The target was EIIB, a subunit of the bacterial glucose PTS transporter that passes a phosphoryl group to incoming sugar. The site spanned a stretch of beta sheet with exposed aromatic side chains, its adjoining loops, and charged helical segments alongside. The binder was an antibody Fv, numbered here sequentially along each chain.

Target sequence: MGNTNNKYKKISQEIVNVIGEDNIDSATHCATRLRLSVTDRKKIDDEKIEEIDEVKGVFYTGGQYQIILGTGIVNNVYDEMSKMYDFENVTKEKMKENKQGRFQKALDC

Starting antibody: VH: QVQLVQSGAEVKKPGASVKVSCKASGYIYDDDIIHWVRQAPGQGLEWMGYIRLYTGFTKYNEKFKGKATMTSDTSASTAYMELSSLRSDDTAVYYCARLDPATGLALEYWGQGTTVTVSS VL: DIVMTQSPSTLSASVGDRVTITCKASQSIGNDVAWYQQKPGKAPKLLISDATTLRSGVPSRFSGSGSGTEFTLTISSLQPDDFATYFCQQAYKMTATFGQGTKLEIK

Folding the sequences together gives this model.
């Protein structure tokens, strides 16, 4: 319990630290991928993300920065991220564009 | 649909270099990732690395660091791989390959291959 | 790195035979395995992704199974078109790794 929560919390923190909290507009996930709407994709150091424990790879497609974590792992990372971060600090125009909030329902992969 | 078209076969002498191209077509808007895979005559498939066309970011198999240099021309949707200081054991078919981000990390699309022959 | 160990290296079989090719991963990779068919002078063709998912246009006689560290490709009734070389690949990380291949030859 403690070690498991610590692991996913650490992964969440490392992801947000590399991307920048202000660079994340919203988050969702599918069965295997964390899907982040980001303001400036070019600021993201993909190599640093790929070096994070449990990260299998990253894509930027369909307007989303997608981090492949695998089934089960992604849910736990997403849950920890939603507990620790409030993307209310994103700009008002981004929040208005995404009225569903910063942490959206899981999507099909 | 998605196609990867590679440059033609090359015959080189030891010590020379070669630059293989891989032009991607289809709707390539975001981080399109091109993998390079080699196959020596009668041998298996060996992953060399990948390049992200949009950013130019590269990841190499350690075996090919210093031998291979991957670059891209994003405006032409083209990936390049240059092999330097060619030796006879660099003789192989070199493939570019691309995954479909919607279906995972399997390599869905393959170029036709470029044969590089290094002989004296 | 994730090592994929494929067996056998060569397999001789007749039309109509059931054949099985095995691939073992050096660590657990869930179901993140792909299988490819390659004919001489041609690029590899993706047959199966996610260990069991048959790609569009691939005959139903091909099937995949396994999870974790051990995976199999099965051809239920071998056809003349199936004589080729087969590769497994770990699709667990972006840094792809292939098995060494299995050459399926006509007996």
């Amino acid at each position: 319990m403690g070690n498991t929560n610590n692991k996913y919390k650490k992964i969440s923190q490392e992801i947000v630290n590399v991307i920048g909290e202000d660079n994340i507009d919203s988050a969702t996930h599918c069965a295997t991928r964390l899907r982040l709407s980001v303001t400036d994709r070019k600021k993201i150091d993909d190599e640093k993300i790929e070096e994070i424990d449990e990260v299998k790879g990253v894509f930027y497609t369909g307007g989303q920065y997608q981090i492949i974590l695998g089934t089960g792992i992604v849910n736990n990372v997403y849950d920890e991220m939603s507990k620790m971060y409030d993307f209310e600090n994103v700009t008002k125009e981004k929040m208005k564009e995404n009225k569903q909030g910063r942490f959206q329902k899981a999507l099909d992969c | 649909q998605v196609q990867l078209v590679q440059s033609g076969a090359e015959v080189k002498k030891p010590g020379a270099s070669v630059k293989v191209s891989c032009k991607a077509s289809g709707y390539i808007y975001d981080d399109d990732i091109i993998h390079w895979v080699r196959q020596a005559p009668g041998q298996g498939l060996e992953w060399m690395g990948y390049i992200r066309l949009y950013t130019g970011f590269t990841k190499y198999n350690e075996k090919f660091k210093g031998k291979a240099t991957m670059t891209s021309d994003t405006s032409a949707s083209t990936a390049y791989m240059e092999l330097s200081s060619l030796r006879s054991d660099d003789t192989a078919v070199y493939y570019c390959a691309r995954l479909d981000p919607a279906t995972g990390l399997a390599l869905e699309y393959w170029g036709q291959g470029t044969t590089v022959t290094v002989s004296s | 790195d994730i090592v994929m160990t494929q067996s056998p290296s060569t397999l001789s079989a007749s039309v109509g035979d059931r054949v099985t090719i095995t691939c073992k991963a050096s660590q657990s990779i869930g179901n993140d395995v792909a299988w490819y068919q390659q004919k001489p002078g041609k690029a590899p063709k993706l047959l199966i992704s996610d260990a069991t998912t048959l790609r569009s246009g691939v005959p139903s006689r091909f099937s995949g199974s396994g999870s974790g560290t051990e995976f199999t490709l099965t051809i239920s009734s071998l056809q003349p078109d199936d004589f080729a070389t087969y590769f497994c690949q770990q699709a667990y990380k972006m840094t792809a790794t292939f098995g060494q291949g299995t050459k399926l030859e006509i007996k």

All structures and effects on binding were computed estimates, untested by experiment.

In the starting model, the target's Phe59 was surrounded by heavy-chain Ile33, Leu99, Pro101 and Leu105 and by light-chain Met94. The heavy-chain loops CDR-H1 and CDR-H2 met the target's Tyr60 and its helical patch of Arg41, Lys42, Asp46, Glu47 and Glu50, while the light chain gathered around the target's Lys56. Each design was made from, and compared with, the best one so far, called the parent.

Changing heavy-chain leucine 105 to proline left the antibody a weaker predicted binder. This CDR-H3 leucine had rested against the target's Lys56, Phe59 and Ile68. The variant could not be placed reliably on the target, so its contacts were unknown. Proline has a shorter reach and restricts the backbone, and either property may have disturbed that packing.

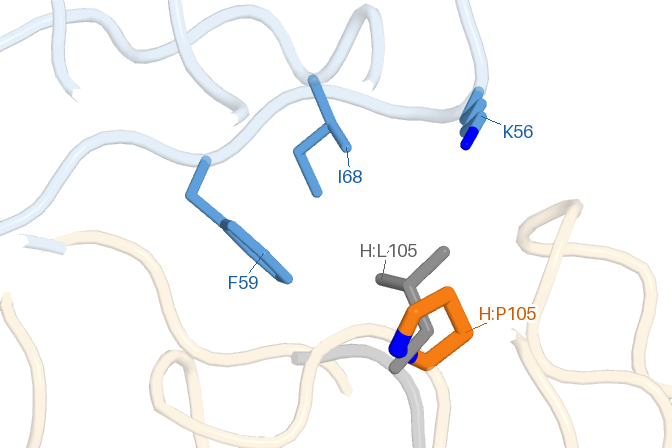
Heavy-chain leucine 105 (gray) to proline (orange) is overlaid on the parent's pose, with the target's Lys56, Phe59 and Ile68 in blue. Dashes in these pictures mark polar contacts in a single prediction; the discussion ignores those that don't recur across predictions.

With the parent as the baseline, three heavy-chain replacements, aspartate 31 to methionine, tyrosine 50 to asparagine and phenylalanine 57 to serine, sharply lowered predicted affinity. Asp31 had formed a salt bridge with the target's Arg41, Tyr50 a hydrogen bond with its Glu50, and Phe57 a packing contact with its Glu47. No dependable complex emerged. Removing a charge and two aromatic rings plausibly weakened all three contacts, but the blame could not be divided.

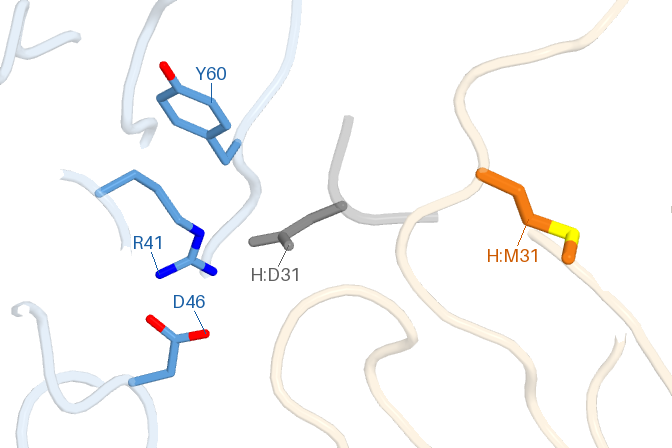
Heavy-chain aspartate 31 to methionine is laid onto the parent's pose beside the target's Arg41, Asp46 and Tyr60.

Here is what heavy-chain arginine 52 to tryptophan, heavy-chain proline 101 to asparagine and light-chain methionine 94 to serine did together: they greatly reduced computed affinity. Arg52 had made salt bridges to the target's Asp46 and Glu50 and a hydrogen bond to the backbone of its Val58. Pro101 and Met94 had both touched the target's Phe59. The new binding geometry was uncertain, but tryptophan cannot form salt bridges, and small polar side chains seemed poor cover for an aromatic ring.

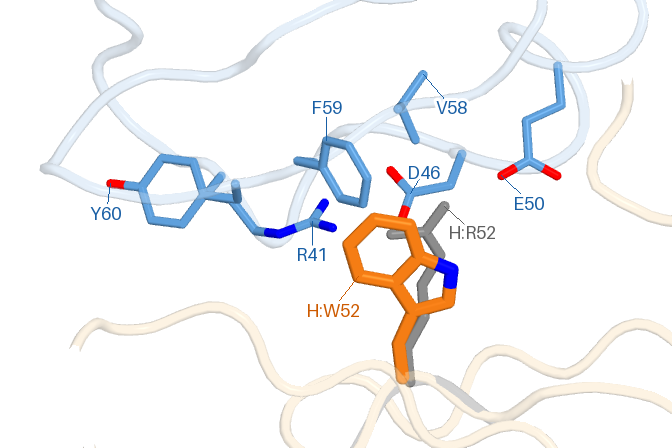
Heavy-chain arginine 52 to tryptophan is superimposed on the parent's pose near the target's Arg41, Asp46, Glu50 and Val58.

Against the parent, heavy-chain proline 101 to aspartate likely lost on binding, and by a wide margin. The proline had lain against the target's Phe59 while its backbone hydrogen-bonded to the target's Arg33. With no trustworthy model of the variant, the likely explanation was that the ring supplied both a nonpolar surface and a fixed shape for CDR-H3. A negative charge near an arginine was apparently no substitute.

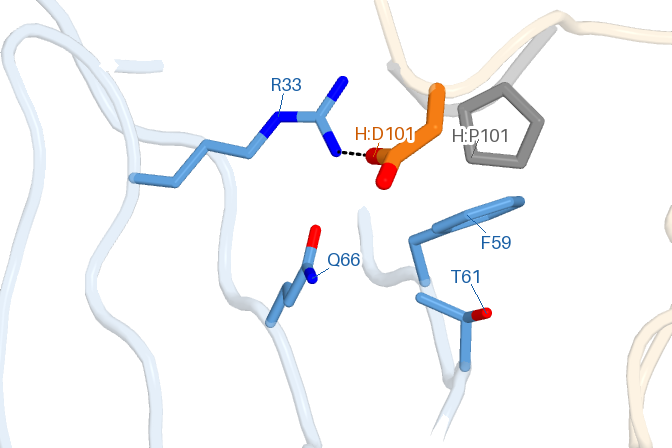
Heavy-chain proline 101 to aspartate is shown with the target's Arg33, Phe59, Thr61 and Gln66.

Next to the parent, a design with heavy-chain arginine 52 to leucine, tyrosine 54 to isoleucine and proline 101 to asparagine was predicted to bind far worse. Tyr54 had leaned on the target's Lys42, and the other two replacements again removed the arginine serving the acidic pair and the proline beside the target's Phe59. The complex was unresolved, and the effect of position 54 could not be separated from the rest.

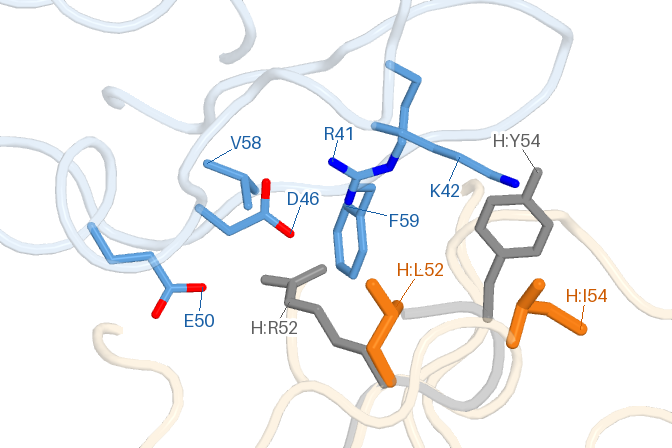
Heavy-chain arginine 52 to leucine and tyrosine 54 to isoleucine are overlaid on the parent's pose near the target's Arg41, Lys42, Asp46 and Glu50.

As far as modeled binding went, heavy-chain aspartate 31 to isoleucine was highly detrimental. Besides pairing with the target's Arg41, the aspartate had packed against its Tyr60 and shared a backbone hydrogen bond with it, though it also sat close to the target's like-charged Asp46. The variant had no convincing placement. Leaving Arg41 without an acidic partner, or putting a branched hydrophobic group in this polar spot, may have outweighed any relief from repulsion.

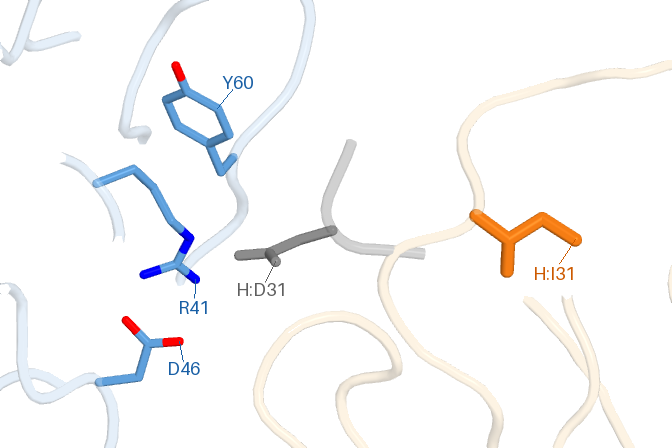
Heavy-chain aspartate 31 to isoleucine is laid onto the parent's pose with the target's Arg41, Asp46 and Tyr60.

Changing light-chain lysine 93 to glutamate left a much weaker binder in the prediction. This CDR-L3 lysine had hydrogen-bonded to the backbone of the target's Val55. The new contacts could not be established, but a glutamate side chain cannot donate a hydrogen bond to a backbone carbonyl as lysine can, which may explain the loss. The starting antibody remained the parent.

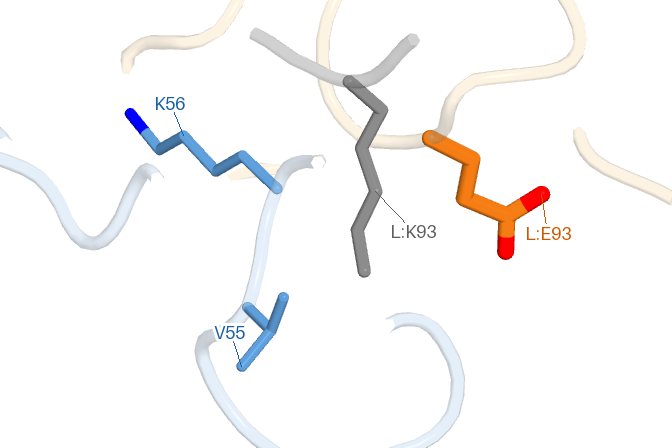
Light-chain lysine 93 to glutamate appears beside the target's Val55 and Lys56.

Taking the parent as the baseline, heavy-chain aspartate 31 to serine, heavy-chain tyrosine 54 to aspartate and light-chain tyrosine 92 to histidine together raised predicted affinity. Ser31 kept the packing and backbone hydrogen bond with the target's Tyr60, while shedding both the salt bridge to its Arg41 and the repulsion from its Asp46. Asp54 took over the bridge to Arg41, where the tyrosine had packed against the target's Lys42. In effect, the negative charge had moved to a position that may have suited it better.

On the light chain, His92 only grazed the target's Lys56, against which tyrosine had packed, and Met94 lost contact with the target's Phe59. This comparison could not credit any one replacement. All three were carried forward in the new parent.

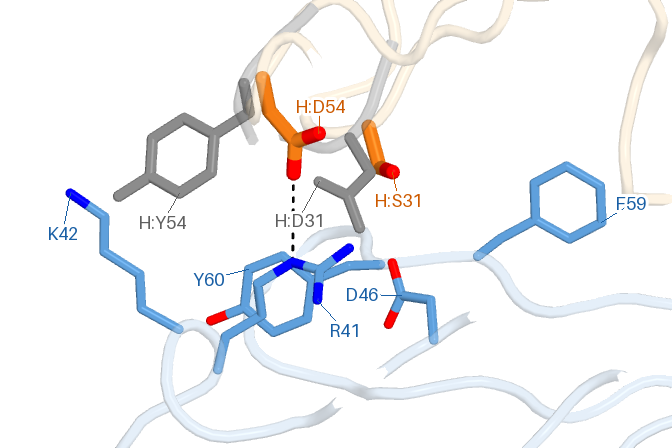
Heavy-chain aspartate 31 to serine and tyrosine 54 to aspartate are shown among the target's Arg41, Lys42, Asp46 and Tyr60.

Here is what heavy-chain aspartate 54 to lysine did to that antibody: it lowered expected affinity steeply. The aspartate had been paired with the target's Arg41. No reliable bound structure was obtained, but reversing the charge probably turned attraction into repulsion, with the target's Lys42 also nearby.

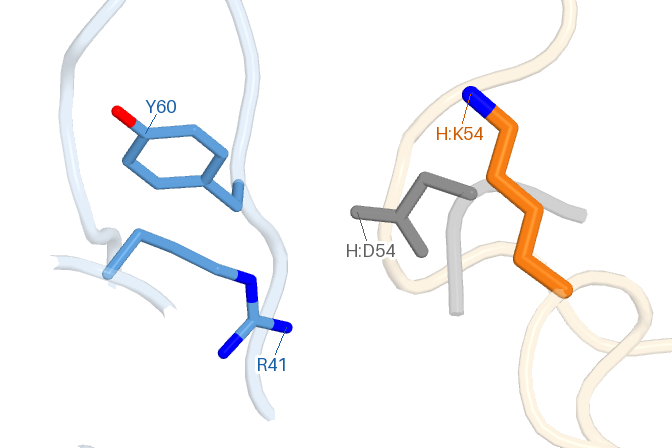
Heavy-chain aspartate 54 to lysine is drawn with the target's Arg41 and Tyr60.

Against the parent, reverting light-chain histidine 92 to tyrosine likely lost on binding. Tyrosine restored full packing against the target's Lys56, but heavy-chain Leu105 and light-chain Asp32 stopped packing against that lysine, and heavy-chain Asp30 lost its contact with the target's Thr61. The larger ring may have gained its contact at the expense of others. This single reversion indicated that histidine contributed in its own right, and it was retained.

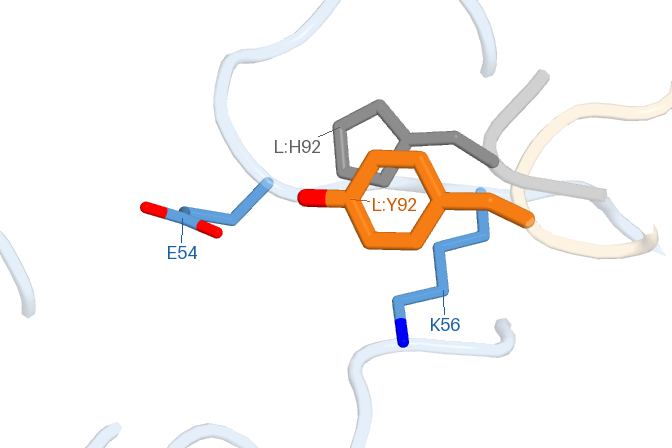
Light-chain histidine 92 to tyrosine is shown near the target's Glu54 and Lys56.

Next to the parent, the design combining heavy-chain arginine 52 to tyrosine, heavy-chain proline 101 to alanine and light-chain aspartate 32 to glycine was computed to bind much worse. Asp32 had formed a salt bridge with the target's Lys56, so this design removed charged partners from both chains while trimming the side chain beside the target's Phe59. Its position on the target was uncertain, and any of the three losses could have mattered.

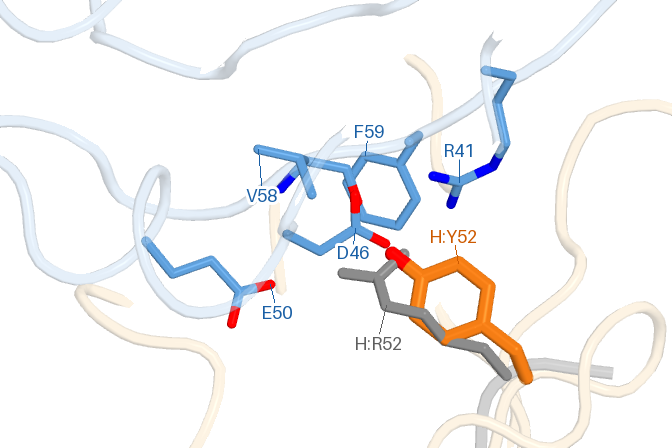
Heavy-chain arginine 52 to tyrosine is superimposed on the parent's pose with the target's Arg41, Asp46, Glu50, Val58 and Phe59.

For predicted binding, heavy-chain arginine 52 to methionine was strongly detrimental. This time the arginine was replaced alone. Methionine is also long and flexible, but it can neither form salt bridges with the target's Asp46 and Glu50 nor donate a side-chain hydrogen bond to its Val58. Although the variant gave no firm structure, the result suggested that arginine's charged tip was what counted, despite its closeness to the target's Arg41.

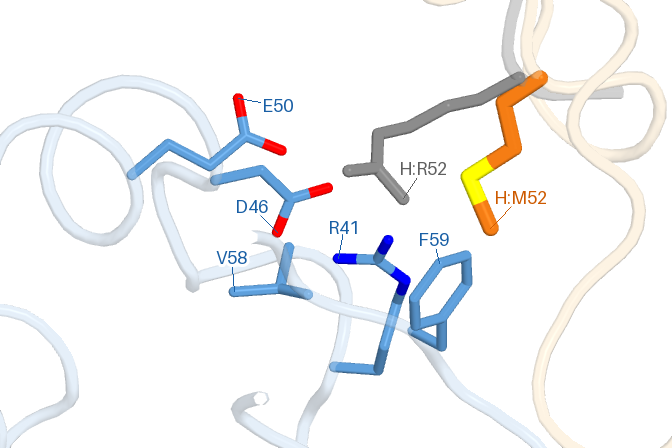
Heavy-chain arginine 52 to methionine is overlaid on the parent's pose beside the target's Arg41, Asp46, Glu50 and Val58.

Changing heavy-chain threonine 55 to glutamate, proline 101 to tyrosine and leucine 105 to phenylalanine left a far weaker predicted binder. Thr55 had only brushed the target's Arg41, whereas Pro101 and Leu105 had both packed against its Phe59. The new arrangement could not be modeled with confidence. Two larger rings may have crowded Phe59, and any effect of the glutamate was hidden in the combination.

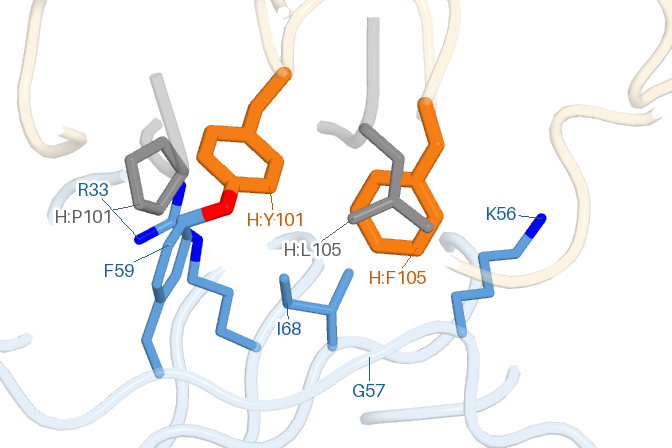
Heavy-chain leucine 105 to phenylalanine and proline 101 to tyrosine appear with the target's Arg33, Lys56, Phe59 and Ile68.

With the parent as the baseline, heavy-chain leucine 99 to proline raised computed affinity. Both residues packed against the target's Phe59, and elsewhere heavy-chain Arg52 lost its packing with the target's Val58, so the contacts did not explain the gain. One possibility was that proline at the start of CDR-H3 held the loop nearer its bound shape. This design became the parent.

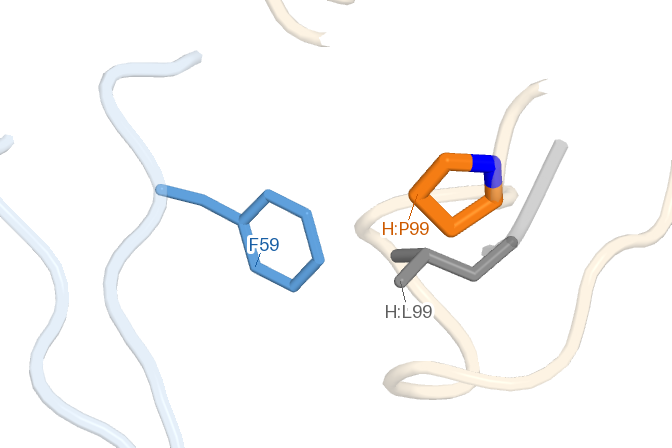
Heavy-chain leucine 99 to proline is shown against the target's Phe59.

Here is what light-chain histidine 92 to tyrosine did in this new background: it lowered predicted affinity. Tyrosine again turned a glancing contact with the target's Lys56 into packing, but now light-chain Met94 lost its contact with the target's Glu50. Because the two reversions cost different contacts, the preference for histidine was clearer than its cause. The parent was kept.

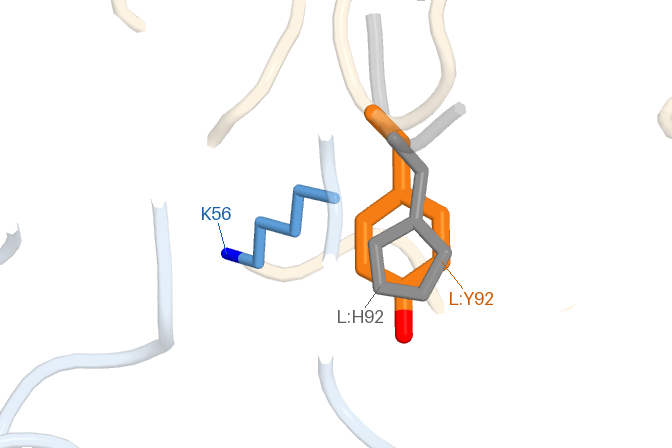
Light-chain histidine 92 to tyrosine is drawn beside the target's Lys56.

Against the parent, light-chain glycine 30 to aspartate likely won on binding. The glycine, in CDR-L1, had made no consistent contact. Aspartate formed a salt bridge with the target's Lys56, giving it a second acidic partner alongside light-chain Asp32. Light-chain His92 now packed against that lysine too, and the backbone hydrogen bond between heavy-chain Ser31 and the target's Tyr60, missing from the parent's model, returned. The gain probably came from adding an attraction without sacrificing an existing contact, and the replacement was kept.

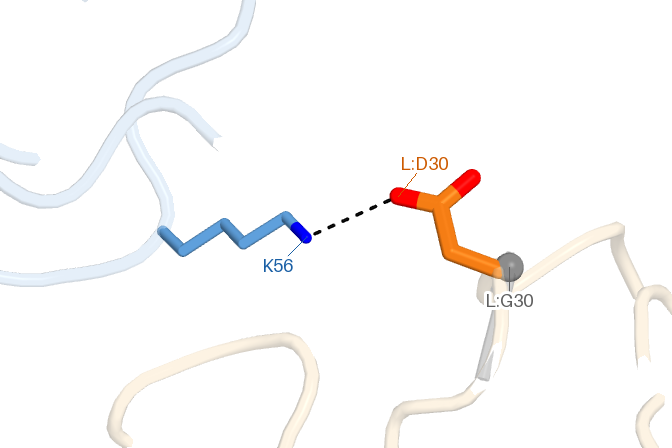
Light-chain glycine 30 to aspartate is shown with the target's Lys56.

That design was the best overall, with predicted binding far stronger than at the start. It carried heavy-chain aspartate 31 to serine, tyrosine 54 to aspartate and leucine 99 to proline, together with light-chain glycine 30 to aspartate and tyrosine 92 to histidine.

Final antibody: VH: QVQLVQSGAEVKKPGASVKVSCKASGYIYDSDIIHWVRQAPGQGLEWMGYIRLDTGFTKYNEKFKGKATMTSDTSASTAYMELSSLRSDDTAVYYCARPDPATGLALEYWGQGTTVTVSS VL: DIVMTQSPSTLSASVGDRVTITCKASQSIDNDVAWYQQKPGKAPKLLISDATTLRSGVPSRFSGSGSGTEFTLTISSLQPDDFATYFCQQAHKMTATFGQGTKLEIK

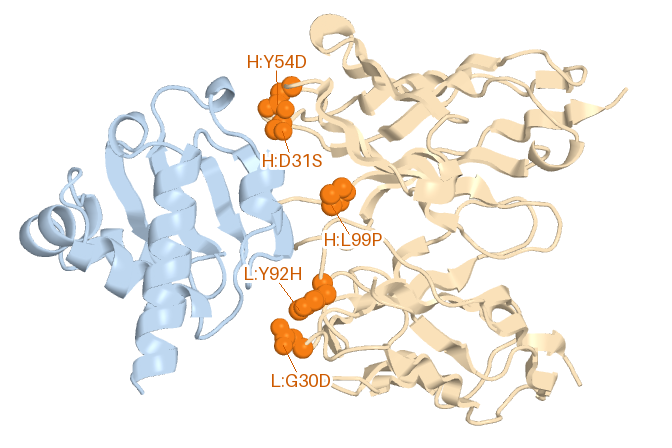
The whole final complex is shown with the target in pale blue, the antibody in pale orange and the side chains that differ from the start as orange spheres.

The predictions favored a compact nonpolar center with matched charges on either side. Around the target's Phe59, that meant heavy-chain Ile33, Pro99, Pro101 and Leu105. At the helical patch, it meant arginine at heavy-chain 52 for the target's Asp46 and Glu50, and an acidic partner for its Arg41, supplied by heavy-chain Asp54 while a small Ser31 kept the backbone bond to the target's Tyr60. Heavy-chain Tyr50 and Phe57 and light-chain Met94 added contacts but were never tested alone. Around the target's Lys56, the models preferred light-chain aspartates at 30 and 32, histidine over tyrosine at 92, and lysine at 93 for the neighboring backbone.

They disfavored an uncharged residue at heavy-chain 52, charge reversal at heavy-chain Asp54 or light-chain Lys93, a bulky hydrophobic residue at heavy-chain 31, proline at heavy-chain 105, and every design that gave up heavy-chain Pro101.